# Point mutants of a minibinder against a Stenotrophomonas DUF2059 protein

Target, a DUF2059 domain-containing protein: MSKARWLMLPALLVTSVASAAPVTAQEIRDLLPLTGFERMGNDAATSMLANVTLFQQIPAAQRACLATPIGEVLNEALVDRLVANLGNDGQQHLKRWQAFYSSQGGKRMVATQRQMMYGTALPAEFEGEPSELERKQVGEFMASGSYEALGAVLAELGEMPDGLPLRMSERIQSQCGVTIDPEEFS

Starting binder, 63 residues: MLTELAEKALDGLDPELKEEFEEALEEAQEKFGDNLPVIIFYLAAFAIFSGVDTDAASRKAEQ

The predicted pose of the binder on its target:
């Protein structure tokens, strides 16, 4: 088979396939453990419970229950925002993320994030300075639109979107039997 | 605290590299606010790309 015929097919396929397609929520949930953000909702819930006066006034036994429902809702919001904000570029980003986070550079990045978040030592395989390969892999990812896309979604989680307070209130009532007016989260 | 840990790690870097990290942090904060997860996301990538031994930097900052 001639190489010219095959080269024309890839060019047409790139153009014709317009292979942009959305990601599914399940695909993103499967990705999160690879990224090191699988605990982000629980970490945010713990911080909220420690620092927001409303929650500090709740008796300790009831307050101990709240982290789980709040964390679940916040993780769901992360997933929902990734699905929504990536739009038709979602599958292209997902492939780039899967490739990166499976690489040695990606695994080191996640270990470093955990070190910075939780104070844990790096695993032994990452002792010392990053290798040339690890630096290259991270640098190529940093230059990609997929790095910027993930960072943009993470930045949005600093805001309380409409509807999230109601979801938290309903989940807290369902799981803990505690009534919190959604407006108390604003 | 996560912010305190990141600041201690920055204090352990050589002055030139510290300045580059501080500039990157300021740019991230202007774009993304004080959101610690996004800040850590960018700082971890920058540290690896820059070749930083983050265990050694953290130990130096604690001195």
């Amino acid at each position: 088979m001639s190489k010219a015929r095959w080269l024309m097919l890839p060019a047409l396929l790139v153009t014709s396939v317009a292979s942009a397609a959305p990601v599914t929520a399940q695909e993103i949930r499967d990705l999160l453990p690879l990224t090191g953000f699988e605990r982000m909702g629980n970490d945010a819930a713990t911080s909220m419970l420690a620092n927001v006066t409303l929650f500090q006034q709740i008796p300790a036994a009831q307050r101990a229950c709240l982290a789980t429902p709040i964390g679940e809702v916040l993780n769901e919001a992360l997933v929902d925002r990734l699905v929504a904000n990536l739009g038709n570029d979602g599958q292209q980003h997902l492939k780039r993320w899967q490739a990166f986070y499976s690489s040695q550079g990606g695994k080191r990045m996640v270990a470093t994030q955990r070190q910075m978040m939780y104070g844990t030592a790096l695993p032994a395989e990452f002792e010392g300075e990053p290798s040339e390969l690890e630096r290259k892999q991270v640098g190529e990812f940093m230059a990609s639109g997929s790095y910027e896309a993930l960072g943009a979604v993470l930045a949005e989680l600093g805001e309380m979107p409409d509807g999230l307070p109601l979801r938290m209130s309903e989940r807290i009532q369902s799981q803990c039997g505690v009534t919190i007016d959604p407006e108390e989260f604003s | 605290m996560l912010t305190e840990l990141a600041e201690k790690a920055l204090d352990g870097l050589d002055p030139e590299l510290k300045e580059e990290f501080e500039e990157a942090l300021e740019e991230a904060q202007e774009k993304f606010g004080d959101n610690l997860p996004v800040i850590i996301f960018y700082l971890a990538a920058f540290a690896i790309f820059s070749g930083v031994d983050t265990d050694a930097a953290s130990r130096k900052a604690e001195q």

Nothing here was measured: the structures were predicted, and every effect on binding was judged from the computed interface.

The site was mostly helical, with a hydrophobic surface that included target F37, M40, M109, M116, M117, M142, Y147 and L154. Binder helix 3 lay across it, making contacts from P37 to F49. On one flank, binder K31, F32 and N35 met the target between E148 and A155. On the other, binder D53 sat against the target loop at G128 and E129, while helix 4 hydrogen-bonded to target Q115.

## 1. F41M

The F41M mutant ranked about level with the starting design. In helix 3, F41 had contacted target F37, M109, Y147, L150, G151 and L154, and methionine reached all but G151. Binder N35 and P37 picked up contacts, while A45 lost target Y147. A flexible hydrophobic chain apparently served as well as the ring, but the mutation was not kept.

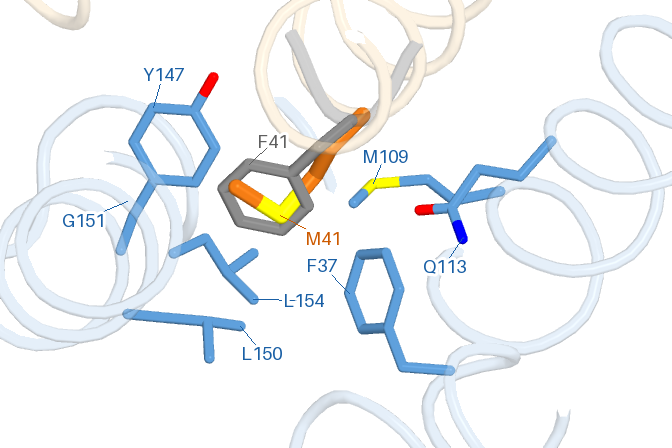
F41M among target F37, M109, Y147 and L154, with the old side chain in gray, the new in orange and target residues in blue. Only one of the repeated predictions is pictured each time, with dashes for its possible hydrogen bonds; the description keeps to bonds found in a majority of the models.

## 2. K31R

With K31R, in helix 2, predicted binding was essentially unchanged. Lysine had formed a salt bridge with target E148, whereas arginine, despite its matching charge, found no lasting partner. The bridge therefore seemed to contribute little. K31 stayed.

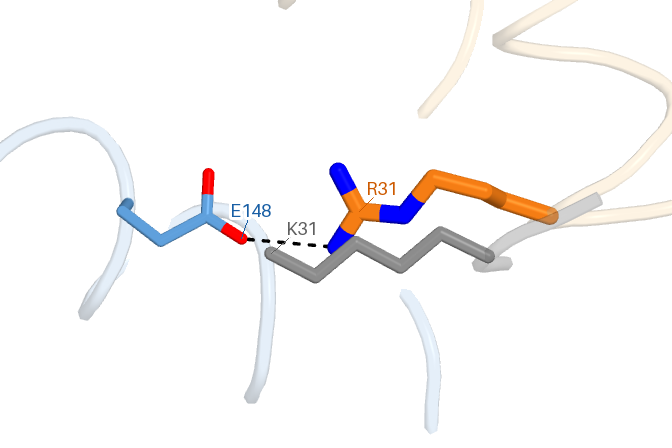
K31R beside target E148.

## 3. S58I

The modelled interface improved with S58I. Serine, in helix 4, had only grazed target Q115, and isoleucine rested against it. The larger nonpolar side chain probably buried more of a glutamine already hydrogen-bonded to binder T54 and D55. This mutant became the best design so far.

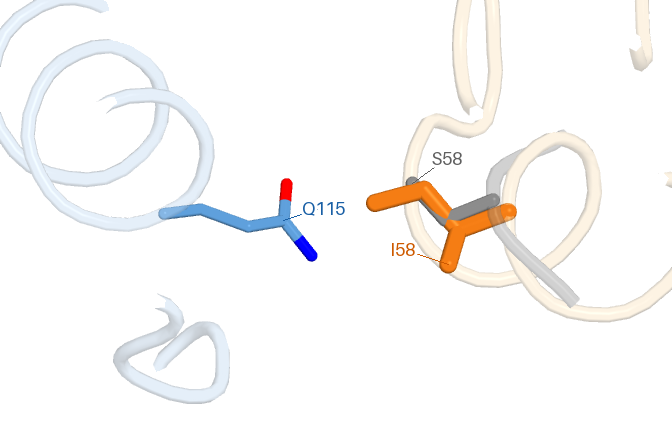
S58I next to target Q115.

## 4. D55W

Adding D55W to the S58I design made it rank far lower. This helix 4 aspartate had hydrogen-bonded to target Q115 and touched L122. The mutant could not be placed reliably, so its contacts were unknown. Losing the hydrogen-bond acceptor and adding a bulky ring were both plausible causes. D55 was retained.

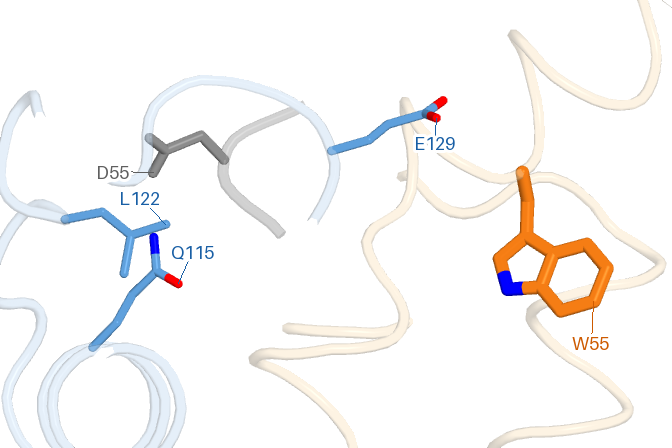
D55W overlaid on the earlier design's pose, with target Q115, L122 and E129.

## 5. D53Y

The D53Y mutant was predicted to bind far more weakly and was dropped. D53, in the loop before helix 4, had nestled against target G128 and E129. With tyrosine, no dependable binding arrangement emerged. The ring may have been too large for the place where the two loops met.

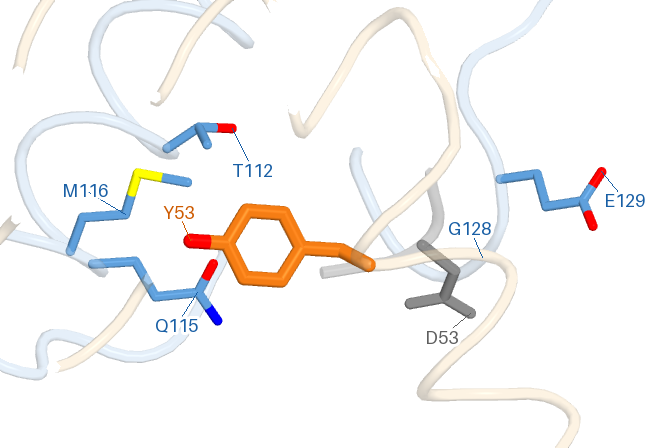
D53Y superimposed on the earlier design's pose, near target Q115, M116, G128 and E129.

## 6. D53I

D53I ranked far below the best design so far. The binder's position became uncertain, leaving nothing to compare with aspartate's contacts at target G128 and E129. Isoleucine is smaller than tyrosine, which suggested that aromatic bulk was not the whole problem. Aspartate stayed.

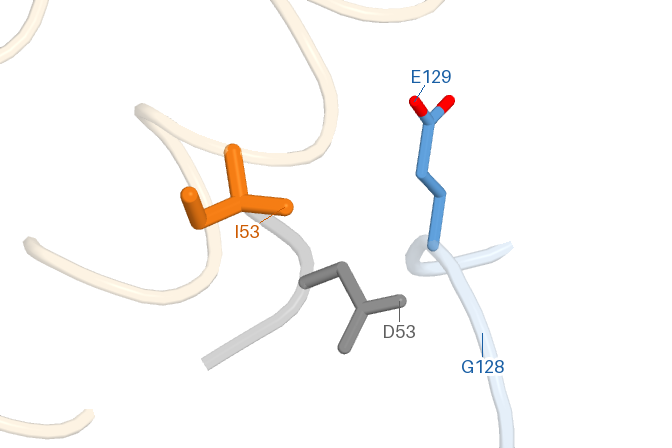
D53I laid onto the earlier design's pose, beside target G128 and E129.

## 7. I48Y

With I48Y, the modelled interface deteriorated sharply. This helix 3 isoleucine had fitted among target R108, M109, P130 and V138. Tyrosine gained a hydrogen bond to target T112 but lost V138. Along the helix, binder F41 lost target G151 and L154, and L43 lost M116, although P37 gained F37. The longer side chain may have unseated the helix, and it was not kept.

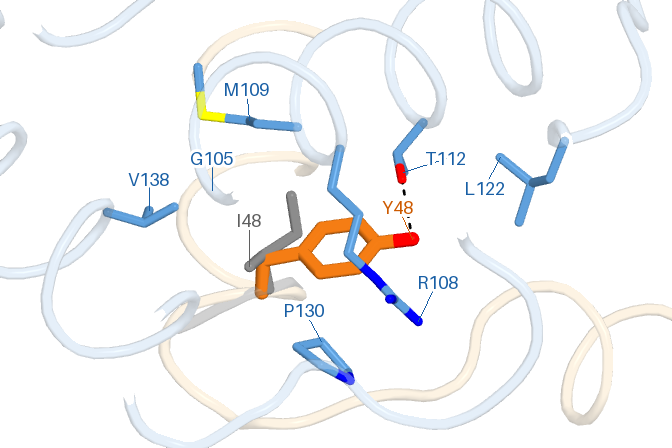
I48Y among target R108, M109, T112, P130 and V138.

## 8. F32E

F32E left the ranking about where it was. From helix 2, phenylalanine had leaned on target E148, G151 and A155, while glutamate only brushed G151, A152 and A155. Binder N35 gained a hydrogen bond to the backbone of target A155, and binder D55 lost L122. Either the ring contributed little or these changes offset one another. F32 remained.

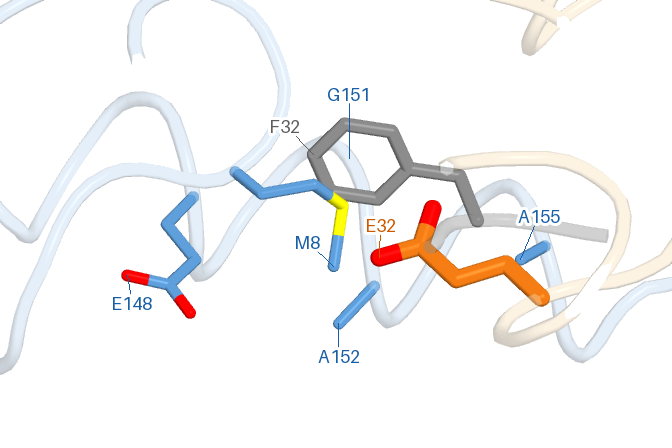
F32E facing target E148, G151, A152 and A155.

## 9. D53V

Predicted binding was much weaker with D53V, which was discarded. A complex in which aspartate met target G128 and E129 again gave way to an unresolved placement. Valine is close to aspartate in size, so the substitutions together pointed to a need for its charge, its polarity or the loop shape it supports.

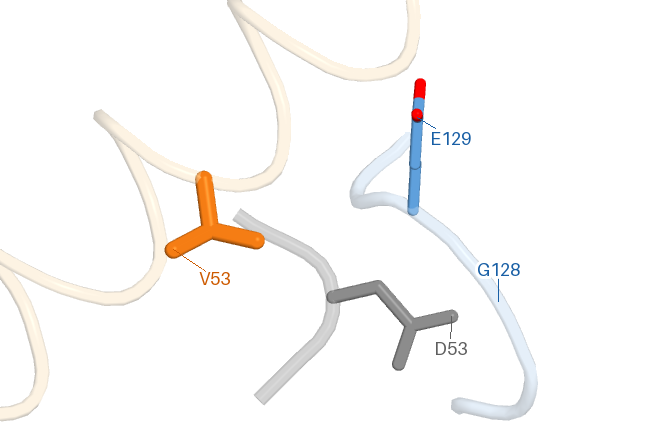
D53V mapped onto the earlier design's pose, with target G128 and E129.

## 10. L5E

The L5E mutant ranked higher than the best design so far. In the S58I background, this helix 1 leucine had touched target G119. Glutamate kept that contact and also reached M116. Its methylene groups could plausibly lie against the methionine while the carboxylate stayed solvated, though no salt bridge or hydrogen bond explained the gain. L5E was carried forward with S58I.

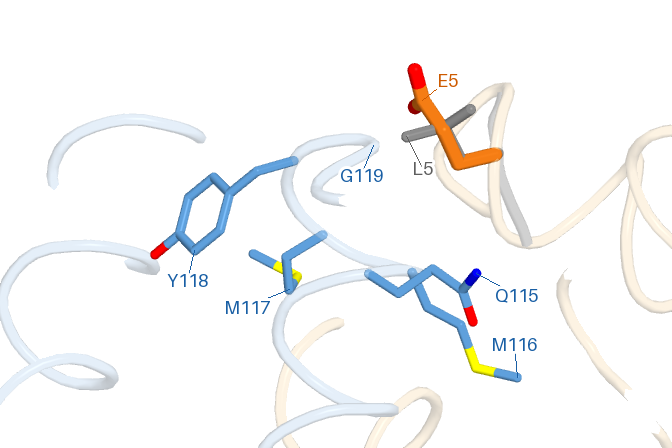
L5E alongside the target stretch from Q115 to G119.

## 11. N35Y

N35Y made the modelled interface deteriorate severely. In the best design so far, this asparagine in the loop before helix 3 had touched target G158, and in some earlier models it had hydrogen-bonded to nearby target backbone. The mutant gave no trustworthy complex, perhaps because so close an approach required a compact polar residue. N35 was kept.

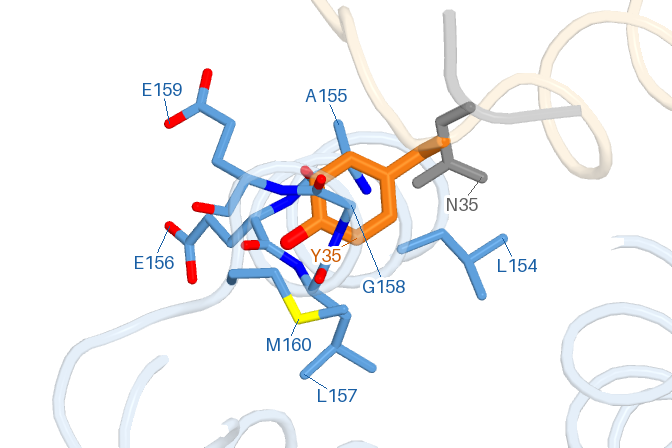
N35Y overlaid on the earlier design's pose, with target residues L154 to M160.

## 12. D53Y

D53Y, now made alongside both L5E and S58I, ranked far lower and was set aside. Aspartate had still been lying against target G128 and E129, and tyrosine again left the binder's placement in doubt. The change in helix 1 had evidently not made this loop more tolerant.

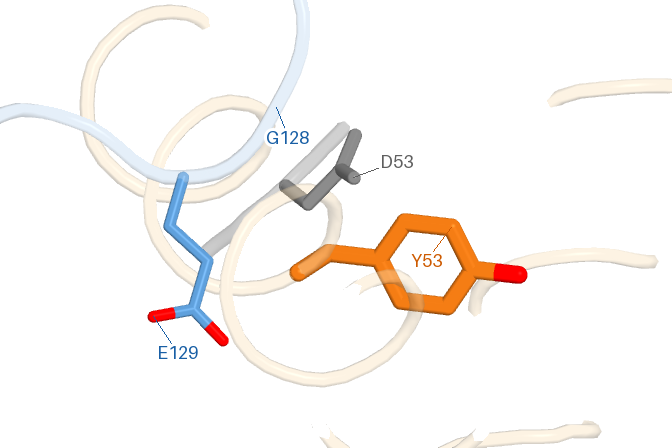
D53Y superimposed on the earlier design's pose, next to target G128 and E129.

## 13. A45R

The A45R mutant was predicted to bind about as tightly as the best design so far. Arginine preserved this helix 3 position's contacts with target M109, M142 and Y147 and added a hydrogen bond to Y147. Binder E5 also gained target Q115. The cost of ordering and partly burying a long charged chain may have cancelled these additions. Alanine stayed.

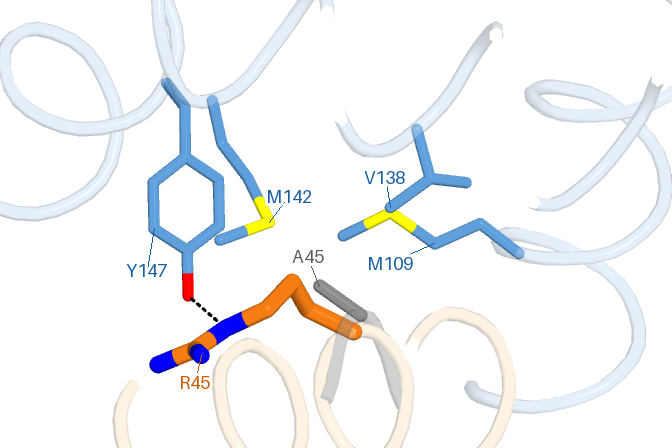
A45R among target M109, V138, M142 and Y147.

## 14. F41G

With F41G, the binder was predicted to bind more tightly. Phenylalanine had contacted target F37, M109, Y147, L150, G151 and L154, whereas glycine merely skimmed M109, Q113 and Y147. Binder F32, N35 and P37 gained target Y147, A155 and F37, respectively, while binder V38, L43 and A45 lost A155, M116 and Y147.

These contacts did not readily explain the result, especially as glycine usually destabilizes helices. Removing the side chain may have let the binder settle in a way that neither phenylalanine nor methionine allowed. F41G joined L5E and S58I.

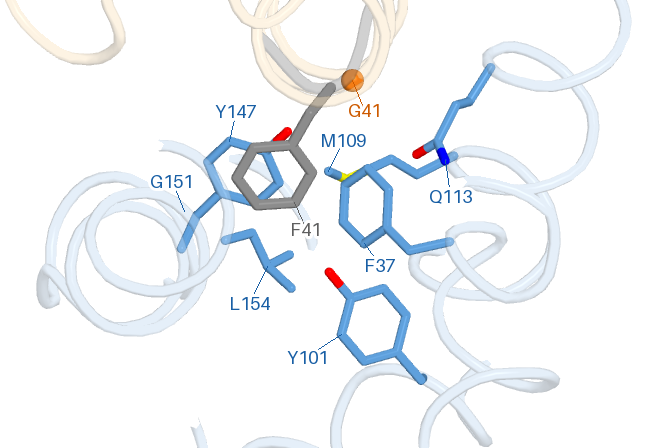
F41G facing target F37, M109, Q113, Y147, G151 and L154.

## 15. I48W

I48W ranked far lower and was not kept. Isoleucine had contacted target R108, M109, P130, E134 and V138. Tryptophan hydrogen-bonded to T112 and the R108 backbone and reached E129, but gave up E134 and V138. Binder D53 also lost its contacts with target G128 and E129. As with tyrosine, new hydrogen bonds apparently could not compensate for a large ring disturbing the surrounding fit.

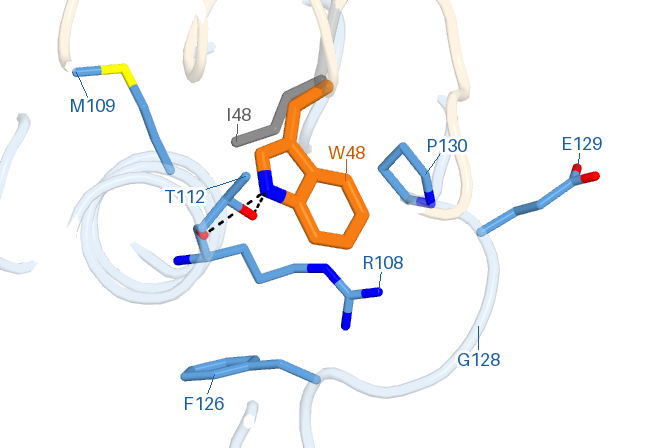
I48W among target R108, M109, T112, G128, E129 and P130.

## The final design

The best design overall carried L5E, F41G and S58I, and it ranked far higher than the start.

Final sequence: MLTEEAEKALDGLDPELKEEFEEALEEAQEKFGDNLPVIIGYLAAFAIFSGVDTDAAIRKAEQ

Its interface was predicted with confidence. Binder T3, E5 and A6 gathered around target M116, helix 3 spanned the hydrophobic surface, and T54, D55 and I58 converged on target Q115.

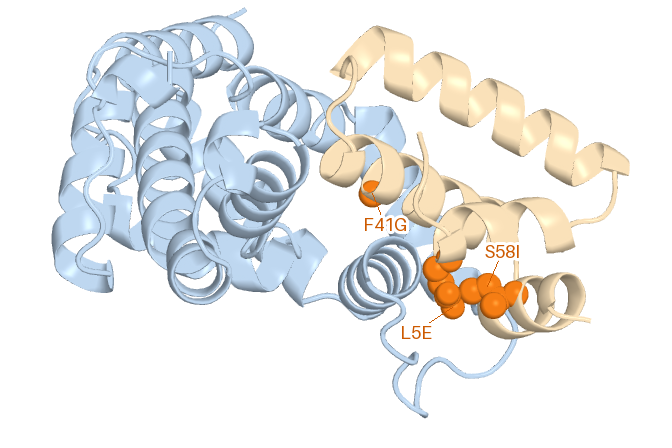
The whole final complex, with the target in pale blue, the binder in pale orange and side chains that differ from the start as orange spheres.

## What this target wants from a binder

The predictions favored a largely hydrophobic central helix. Binder L36, P37 and I40 covered target M117, V38 and Y42 engaged Y147, and A44 and A45 lay against T112, Q113, M109 and M142. Most of these binder positions were not varied, so their importance was inferred from contacts. Glycine was preferred at binder position 41, and the branched aliphatic isoleucine at 48.

Around that helix, the predictions favored compact polar residues at binder N35, D53 and D55, glutamate at position 5 near target M116, and isoleucine at 58 against target Q115. Binder positions 31, 32 and 45 each tolerated the one substitution tried, without benefit.

The changes to avoid were large aromatics at binder positions 35, 48 and 55, and hydrophobic or aromatic replacements for D53. Extra bulk and extra hydrogen bonds did not by themselves bring tighter predicted binding.